# Nanobody substitutions against a Flavobacteriaceae SnoaL-like protein

The binder covers a mixed surface on a SnoaL-like domain-containing protein from Flavobacteriaceae: a helical flank, neighbouring loops and a few strand residues. All structures and binding effects here come from computation, with nothing measured.

Target sequence: MKSATDFVTAFNNFDWTTFRASFTDDATIFYPFWNQAGRMQGKSELKTIWLTIFPEFVDTKNTRKLKINPKDINIQLYPQTAIVTFHLGNGVERLSRRTLVMVKENENWKIAHLHASSVSENKK

Starting nanobody (VHH): QVQLVESGGGVVQPGRSLRLSCAASGSISGILEIGWYRQAPGKQRELVASIVIFLEDYNYADSVKGRFTISRDNSKNTMYLQMNSLKPEDTAVYYCYAIKLLPRGRYSIERVAYWGQGTQVTVSS

A model of the two together, with the target as the first chain:
Amino acid sequence: MKSATDFVTAFNNFDWTTFRASFTDDATIFYPFWNQAGRMQGKSELKTIWLTIFPEFVDTKNTRKLKINPKDINIQLYPQTAIVTFHLGNGVERLSRRTLVMVKENENWKIAHLHASSVSENKK
Amino acid sequence: QVQLVESGGGVVQPGRSLRLSCAASGSISGILEIGWYRQAPGKQRELVASIVIFLEDYNYADSVKGRFTISRDNSKNTMYLQMNSLKPEDTAVYYCYAIKLLPRGRYSIERVAYWGQGTQVTVSS
């Protein structure tokens, strides 16, 4: 899935233009925040919240890059929809899960929903 | 409020190793990033190593790659910096840090940094 690869690459490089373009206009996101109950709704909330979490996306002096490395990637493909699941971490002791619900807009696949979860902080 | 306490600093000869520890306590949910900075006399504080927790993203300064390893033990709420093949230029005060996200409302999150008090590492012949 080229669009899922482009999304991870854009995140690793803090490429805001490509990162933001990976989402539909009405995309929703669940991300694990302390006491944060809300769903991020739409590209306006994405910009406000995501740039607070990762200010490197707009810092012109930034040279930092991330090394996000999806593992155990699975794709369920339907005519106009795809569900992409993967994890981050070693899959044994630490596990962080991701789900992308993707939709096809013209010839481009875009993220309509991102769910991020992780194993409890107290996991053995 | 997050409290961070470093330990493990000291004076060592070049080529030797040290292991720094950073114990975290208090309200530790919502931590985005943890890591180590160092500050040598007369220089700006510089990043040594970091973990962005739910990205499982580990980063190191070029000057320490291959020599230093950051790790964590979630059961003890403690992170470590294993420093091997120490050089005189590694002499600095080492600070552990944590970045926590504090929700302020549906559209507002505050990004807050917490710092330890620092531990001295001195590498000299």

Numbering is sequential along each chain, with no antibody scheme. Initially, the binder's CDR3 lies along the target helix carrying E45, I49 and I53. CDR1 meets target I53, F54 and R64, while CDR2 reaches target L66, I68, L88 and R94. Substitutions always refer to the binder, and each candidate is compared with the baseline, the best design so far.

## Candidate 1

G30S + L101G + G105I is predicted to be strongly deleterious. No reliable pose emerges. Both original glycines only graze the target, whereas CDR3's L101 rests against target F33 and I53. Removing that hydrophobic side chain is a plausible cause, although the glycines may also matter for loop shape.

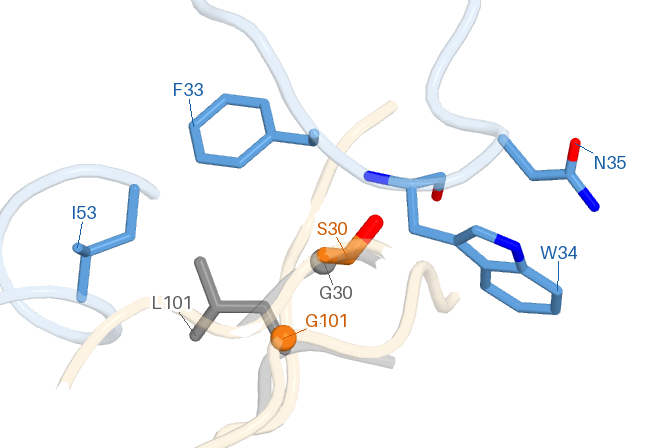
L101G and G30S, laid onto the earlier design's pose near target F33, W34, N35 and I53, with old side chains gray, new ones orange and target residues blue. In every panel, a dashed line is a polar contact in that particular model; only those that persist from model to model count as bonds in the text.

## Candidate 2

L32E + E56L is expected to reduce affinity. The model cannot place this variant confidently. A charge replaces the CDR1 leucine facing hydrophobic target I53 and F54, while CDR2 gives up the glutamate that pairs with target R94. Either mismatch could be responsible.

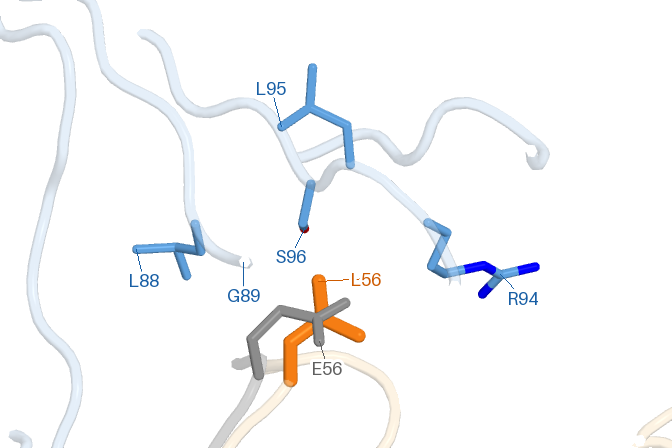
E56L near target L88, G89, R94, L95 and S96.

## Candidate 3

G30N + Y107P is predicted to boost binding, and becomes the baseline. In CDR3, proline gives up tyrosine's hydrogen bond to target E45 but lies against both E45 and I49. Its ring may also steady the loop. N30 in CDR1 only brushes target P32 and F33, and the two contributions cannot be separated.

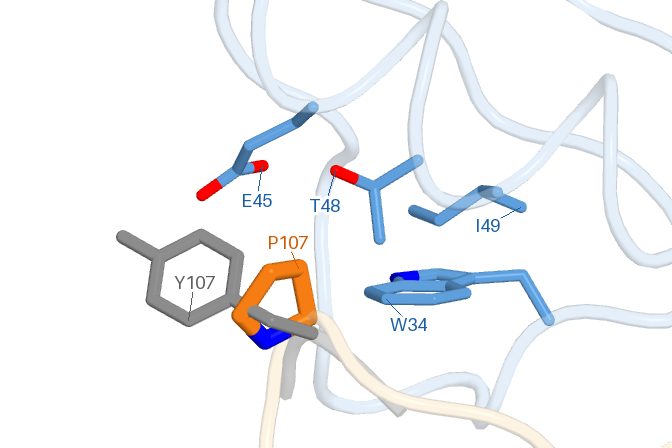
Y107P beside target W34, E45, T48 and I49.

## Candidate 4

For E56W + D57F + I109W, the predicted effect is strongly negative. No dependable pose remains. In the baseline, binder E56 pairs with target R94, D57 hydrogen-bonds to the target K67 backbone, and I109 nestles among target W34, I49, T52 and I53. The large aromatics cannot reproduce the acids' interactions and may crowd these sites.

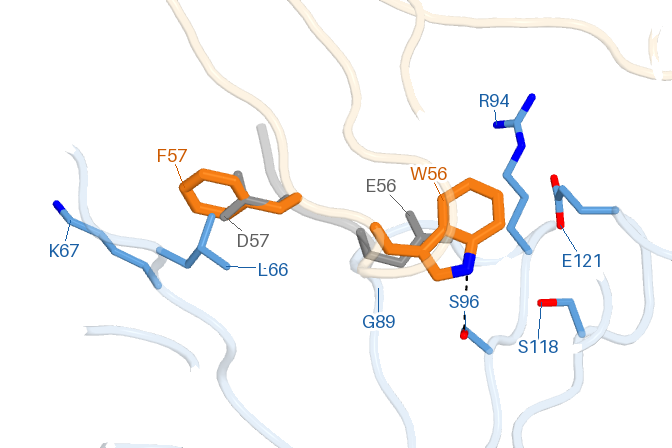
E56W and D57F with target L66, K67, G89, R94 and S96 among the residues drawn.

## Candidate 5

L32F + S50Q is predicted to be neutral, so the baseline stays. Phenylalanine covers target I53 and F54 as leucine does, suggesting room for either hydrophobe. In CDR2, the longer Q50 reaches target R64 and hydrogen-bonds to it, without evident net benefit.

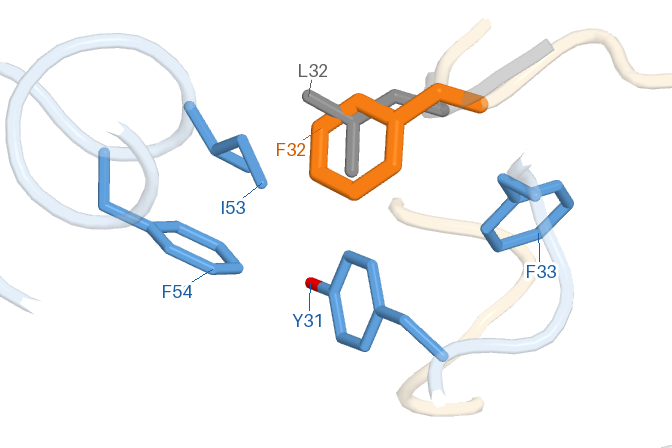
L32F beside target Y31, F33, I53 and F54.

## Candidate 6

The E33Y + E56Y + Y58A variant is predicted to bind more weakly. Binder Y33 trades a salt bridge with target R64 for a hydrogen bond to target E56. Binder Y56 still touches target L88 and G89 but loses the R94 salt bridge, and A58 no longer reaches R94. Binder D57 picks up R64, apparently too little compensation.

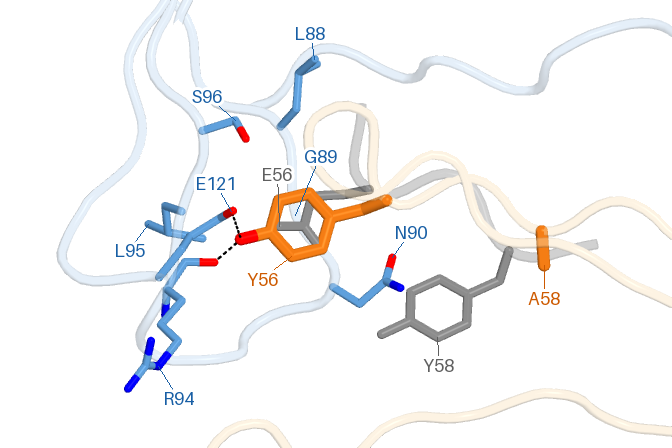
E56Y and Y58A near target residues including L88, G89, R94 and S96.

## Candidate 7

L32N + P107Y is expected to reduce affinity sharply. The pose becomes uncertain. Tyrosine at 107 is compatible with the starting pose, so suspicion falls more on the polar asparagine facing target I53 and F54, though losing proline may contribute.

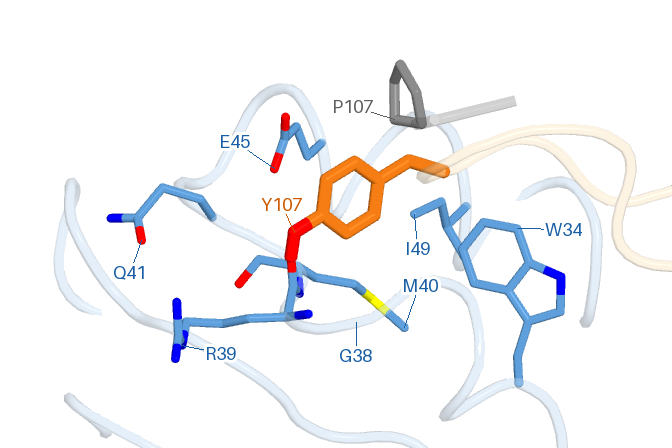
P107Y with target W34, R39, E45 and I49 among the residues drawn.

## Candidate 8

S50G + R106D leaves predicted binding about unchanged, and is not kept. Binder S50 has only a marginal contact with target R64 to lose. In CDR3, however, aspartate forfeits arginine's salt bridge to target E45 and hydrogen bond to the R39 backbone. Those interactions seem dispensable in this setting.

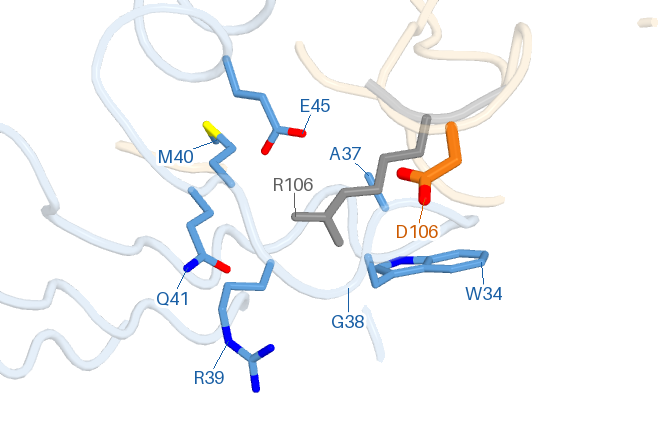
R106D near target residues including R39, M40, Q41 and E45.

## Candidate 9

I109P + R111Y is predicted to diminish binding greatly. The model finds no convincing placement. Both original CDR3 residues lie on the target helix, with R111 touching T52, I53 and P55 and hydrogen-bonding to the I53 backbone. Proline may distort the loop, and tyrosine may miss that bond.

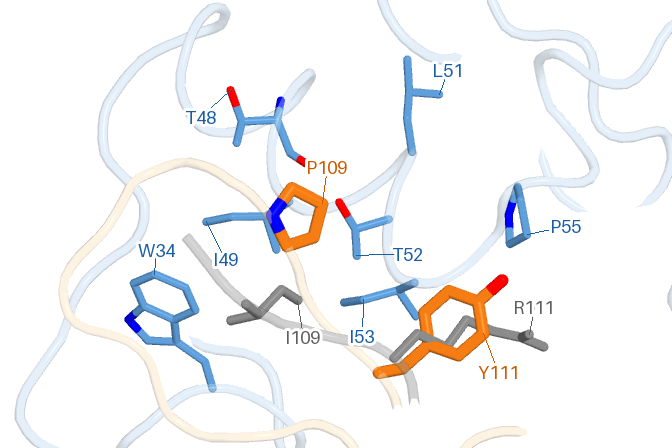
I109P and R111Y, laid onto the earlier design's pose near target residues including I49, T52, I53 and P55.

## Candidate 10

L32F + S108T + I109H is expected to enhance affinity, and all three substitutions carry forward. Binder F32 keeps target I53, T108 grazes target T48, and H109 retains target W34 and I49 but leaves T52 and I53. Elsewhere, binder P107 gains target T48 and binder E56 hydrogen-bonds to target S96. The substituted residues themselves lose contacts, so the benefit may reflect a subtle reseating.

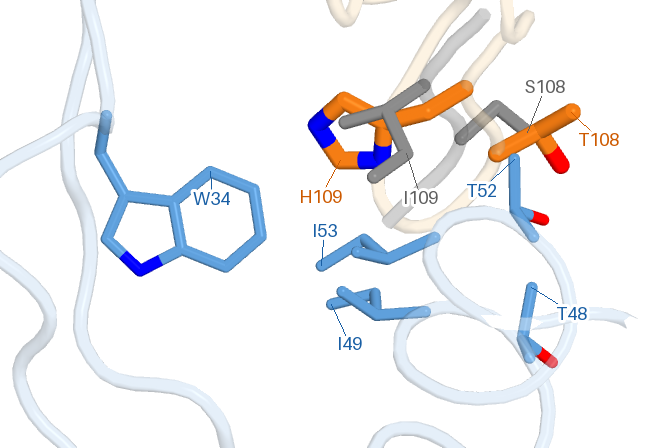
I109H and S108T beside target W34, T48, I49, T52 and I53.

## Candidate 11

N59F + P107L is predicted to be deleterious. Position 59 in CDR2 makes no lasting target contact either way. L107 adds target I49 to proline's contacts with E45 and T48, but binder V52 and F54 lose target F54, and R106 loses the target R39 backbone. Proline's value may lie in shaping the loop.

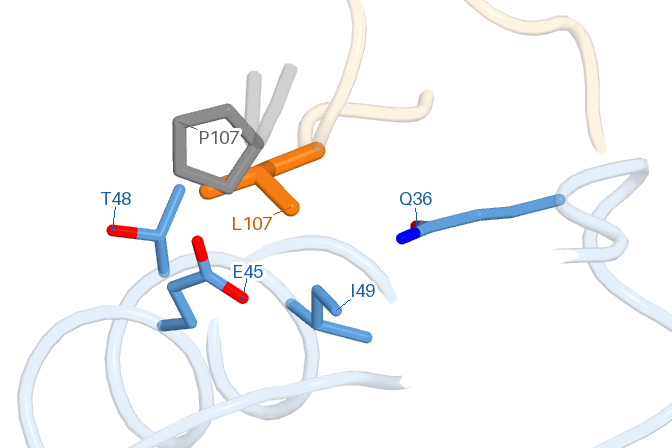
P107L beside target Q36, E45, T48 and I49.

## Candidate 12

With F32L + V52W + I53D, predicted binding is much weaker. In CDR2, W52 extends beyond target F54 to target E56, R64 and L66, and D53 forms a salt bridge with target R94. Binder L32, tolerated earlier, touches target F33 and I53. Meanwhile binder F54 loses target F54, and binder E56 loses its bond to target S96. CDR2 may be displaced, but the contacts do not explain so large a drop.

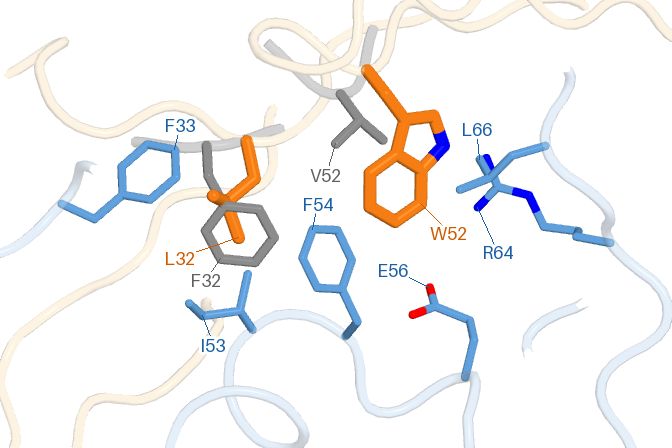
V52W and F32L near target F33, I53, F54, E56, R64 and L66.

## Candidate 13

The predicted effect of F32D + L101M is strongly negative. No trustworthy pose is found. Aspartate puts a charge against target I53, probably a greater disruption than flexible methionine replacing leucine against target F33, W34 and I53.

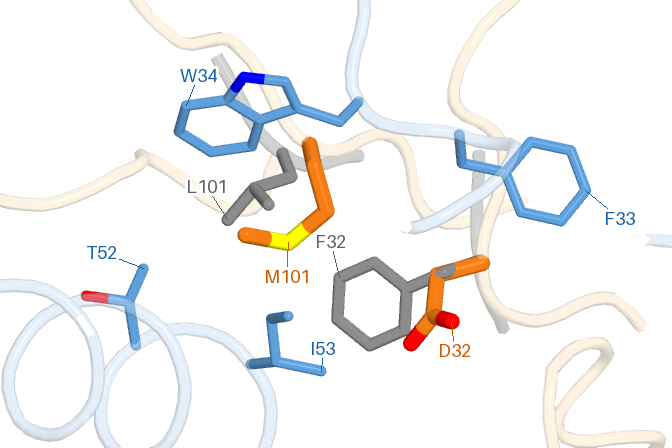
L101M and F32D near target F33, W34, T52 and I53.

## Candidate 14

S50Q + R106Y is predicted to bind more tightly, making it the new baseline. Y106 preserves the hydrogen bond to the target R39 backbone, replaces the E45 salt bridge with a hydrogen bond, and adds packing against target I49. A ring with a hydroxyl suits this part-polar, part-hydrophobic patch. Q50 only skims target R64, so tyrosine is the likelier contributor, though it is not tested alone.

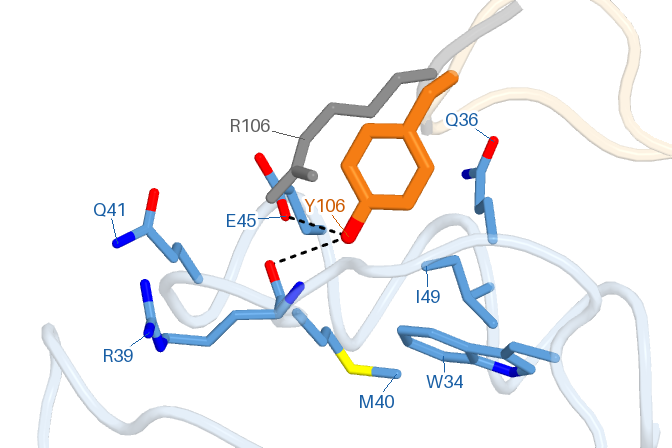
R106Y with target R39, E45 and I49 among the residues drawn.

## Candidate 15

F32H + F54K + D57S is predicted to be highly deleterious. The complex cannot be modelled with confidence. In the baseline, binder F54 sits among target Y31, F33 and F54, with its backbone bonded to target R98. Lysine probably suits this aromatic cluster poorly. The other substitutions alter contacts with target I53, L66 and K67, so the cause remains unresolved.

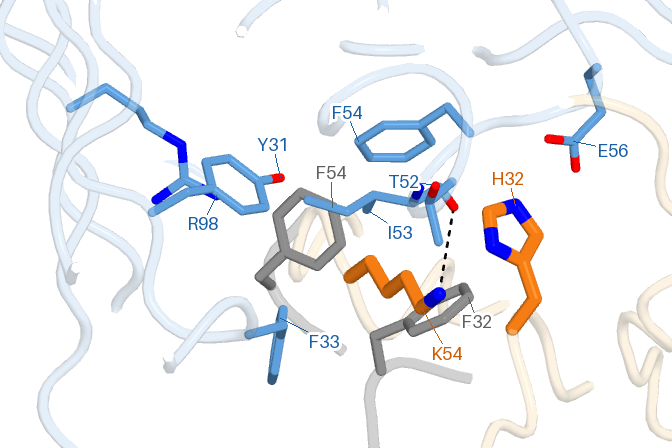
F54K and F32H near target residues including Y31, F33, I53, F54 and R98.

## Candidate 16

Y58S + Y106L is expected to reduce affinity substantially. The binder shifts, bringing A24, I28 and I31 to target W34 and N35, while binder E33 loses target R64 and binder F54 loses target F33. Neither new residue holds a contact. Leucine lacks Y106's hydrogen-bonding hydroxyl, but candidate 8 tolerates losing contacts there, so removing Y58 may matter despite its faint contact with target K67.

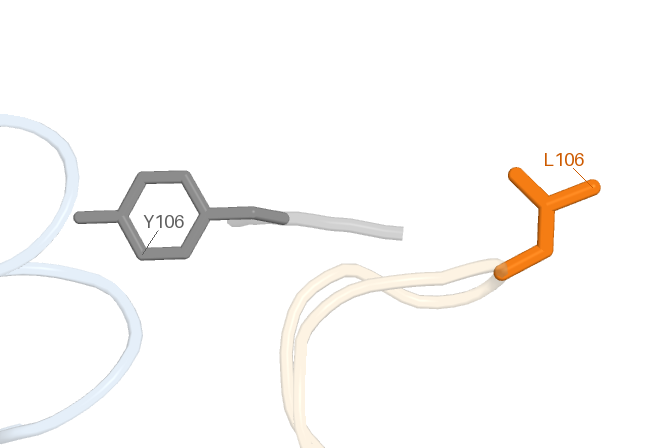
Y106L, with the old binder laid onto the new pose and no target residue close enough to be drawn.

## Candidate 17

E33R + V52I + L101Y is predicted to diminish binding markedly. Binder R33 finds target E56 and the I53 backbone, but now sits near the like charge of target R64. Binder I52 keeps target F54, and Y101 adds target I49. Binder Y106 loses target R39 and E45, with binder R104 pairing with E45 instead. Charge repulsion and a rearranged CDR3 are both plausible causes.

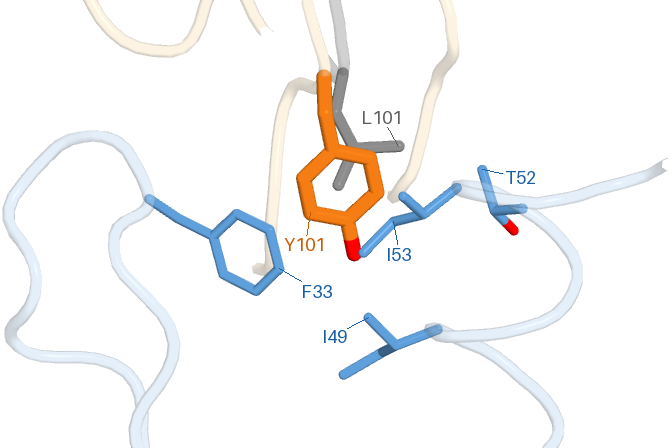
L101Y beside target F33, I49, T52 and I53.

## What the predictions favor

The best design is candidate 14, carrying G30N + L32F + S50Q + R106Y + Y107P + S108T + I109H. It is predicted to bind far more tightly than the start, with a confidently modelled interface in which binder N30 rests on target W34 and hydrogen-bonds to target N35.

Best sequence: QVQLVESGGGVVQPGRSLRLSCAASGSISNIFEIGWYRQAPGKQRELVAQIVIFLEDYNYADSVKGRFTISRDNSKNTMYLQMNSLKPEDTAVYYCYAIKLLPRGYPTHERVAYWGQGTQVTVSS

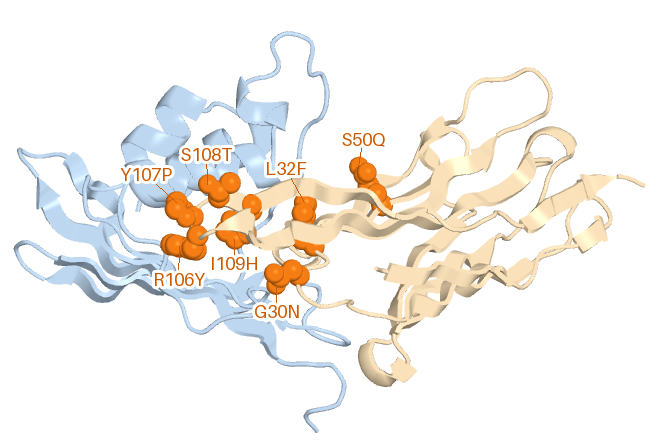
The whole final complex, with the target pale blue, the binder pale orange and side chains that differ from the start as orange spheres.

Because substitutions come in groups, individual preferences remain inferences. The predictions favor a hydrophobic centre: binder F or L at 32 against target I53, L101 against target F33 and I53, and binder F54 among the target aromatics. Binder L55, never varied, covers target F11 and I68.

Around that centre, they favor retaining acids: binder E33 for target R64, E56 for target R94 and S96, and D57 for the target K67 backbone. Along the target helix, the preferred CDR3 combines hydrogen-bonding Y106, rigid P107, H109 against target I49, and R111 bonded to the target I53 backbone.

The predictions disfavor combinations that put polar or charged residues at binder 32 or 54, replace those acids, shrink Y58, change L101, or place tryptophan at 52 or 109. Extra contacts alone are a poor guide, since several variants gain them and are still predicted to bind more weakly.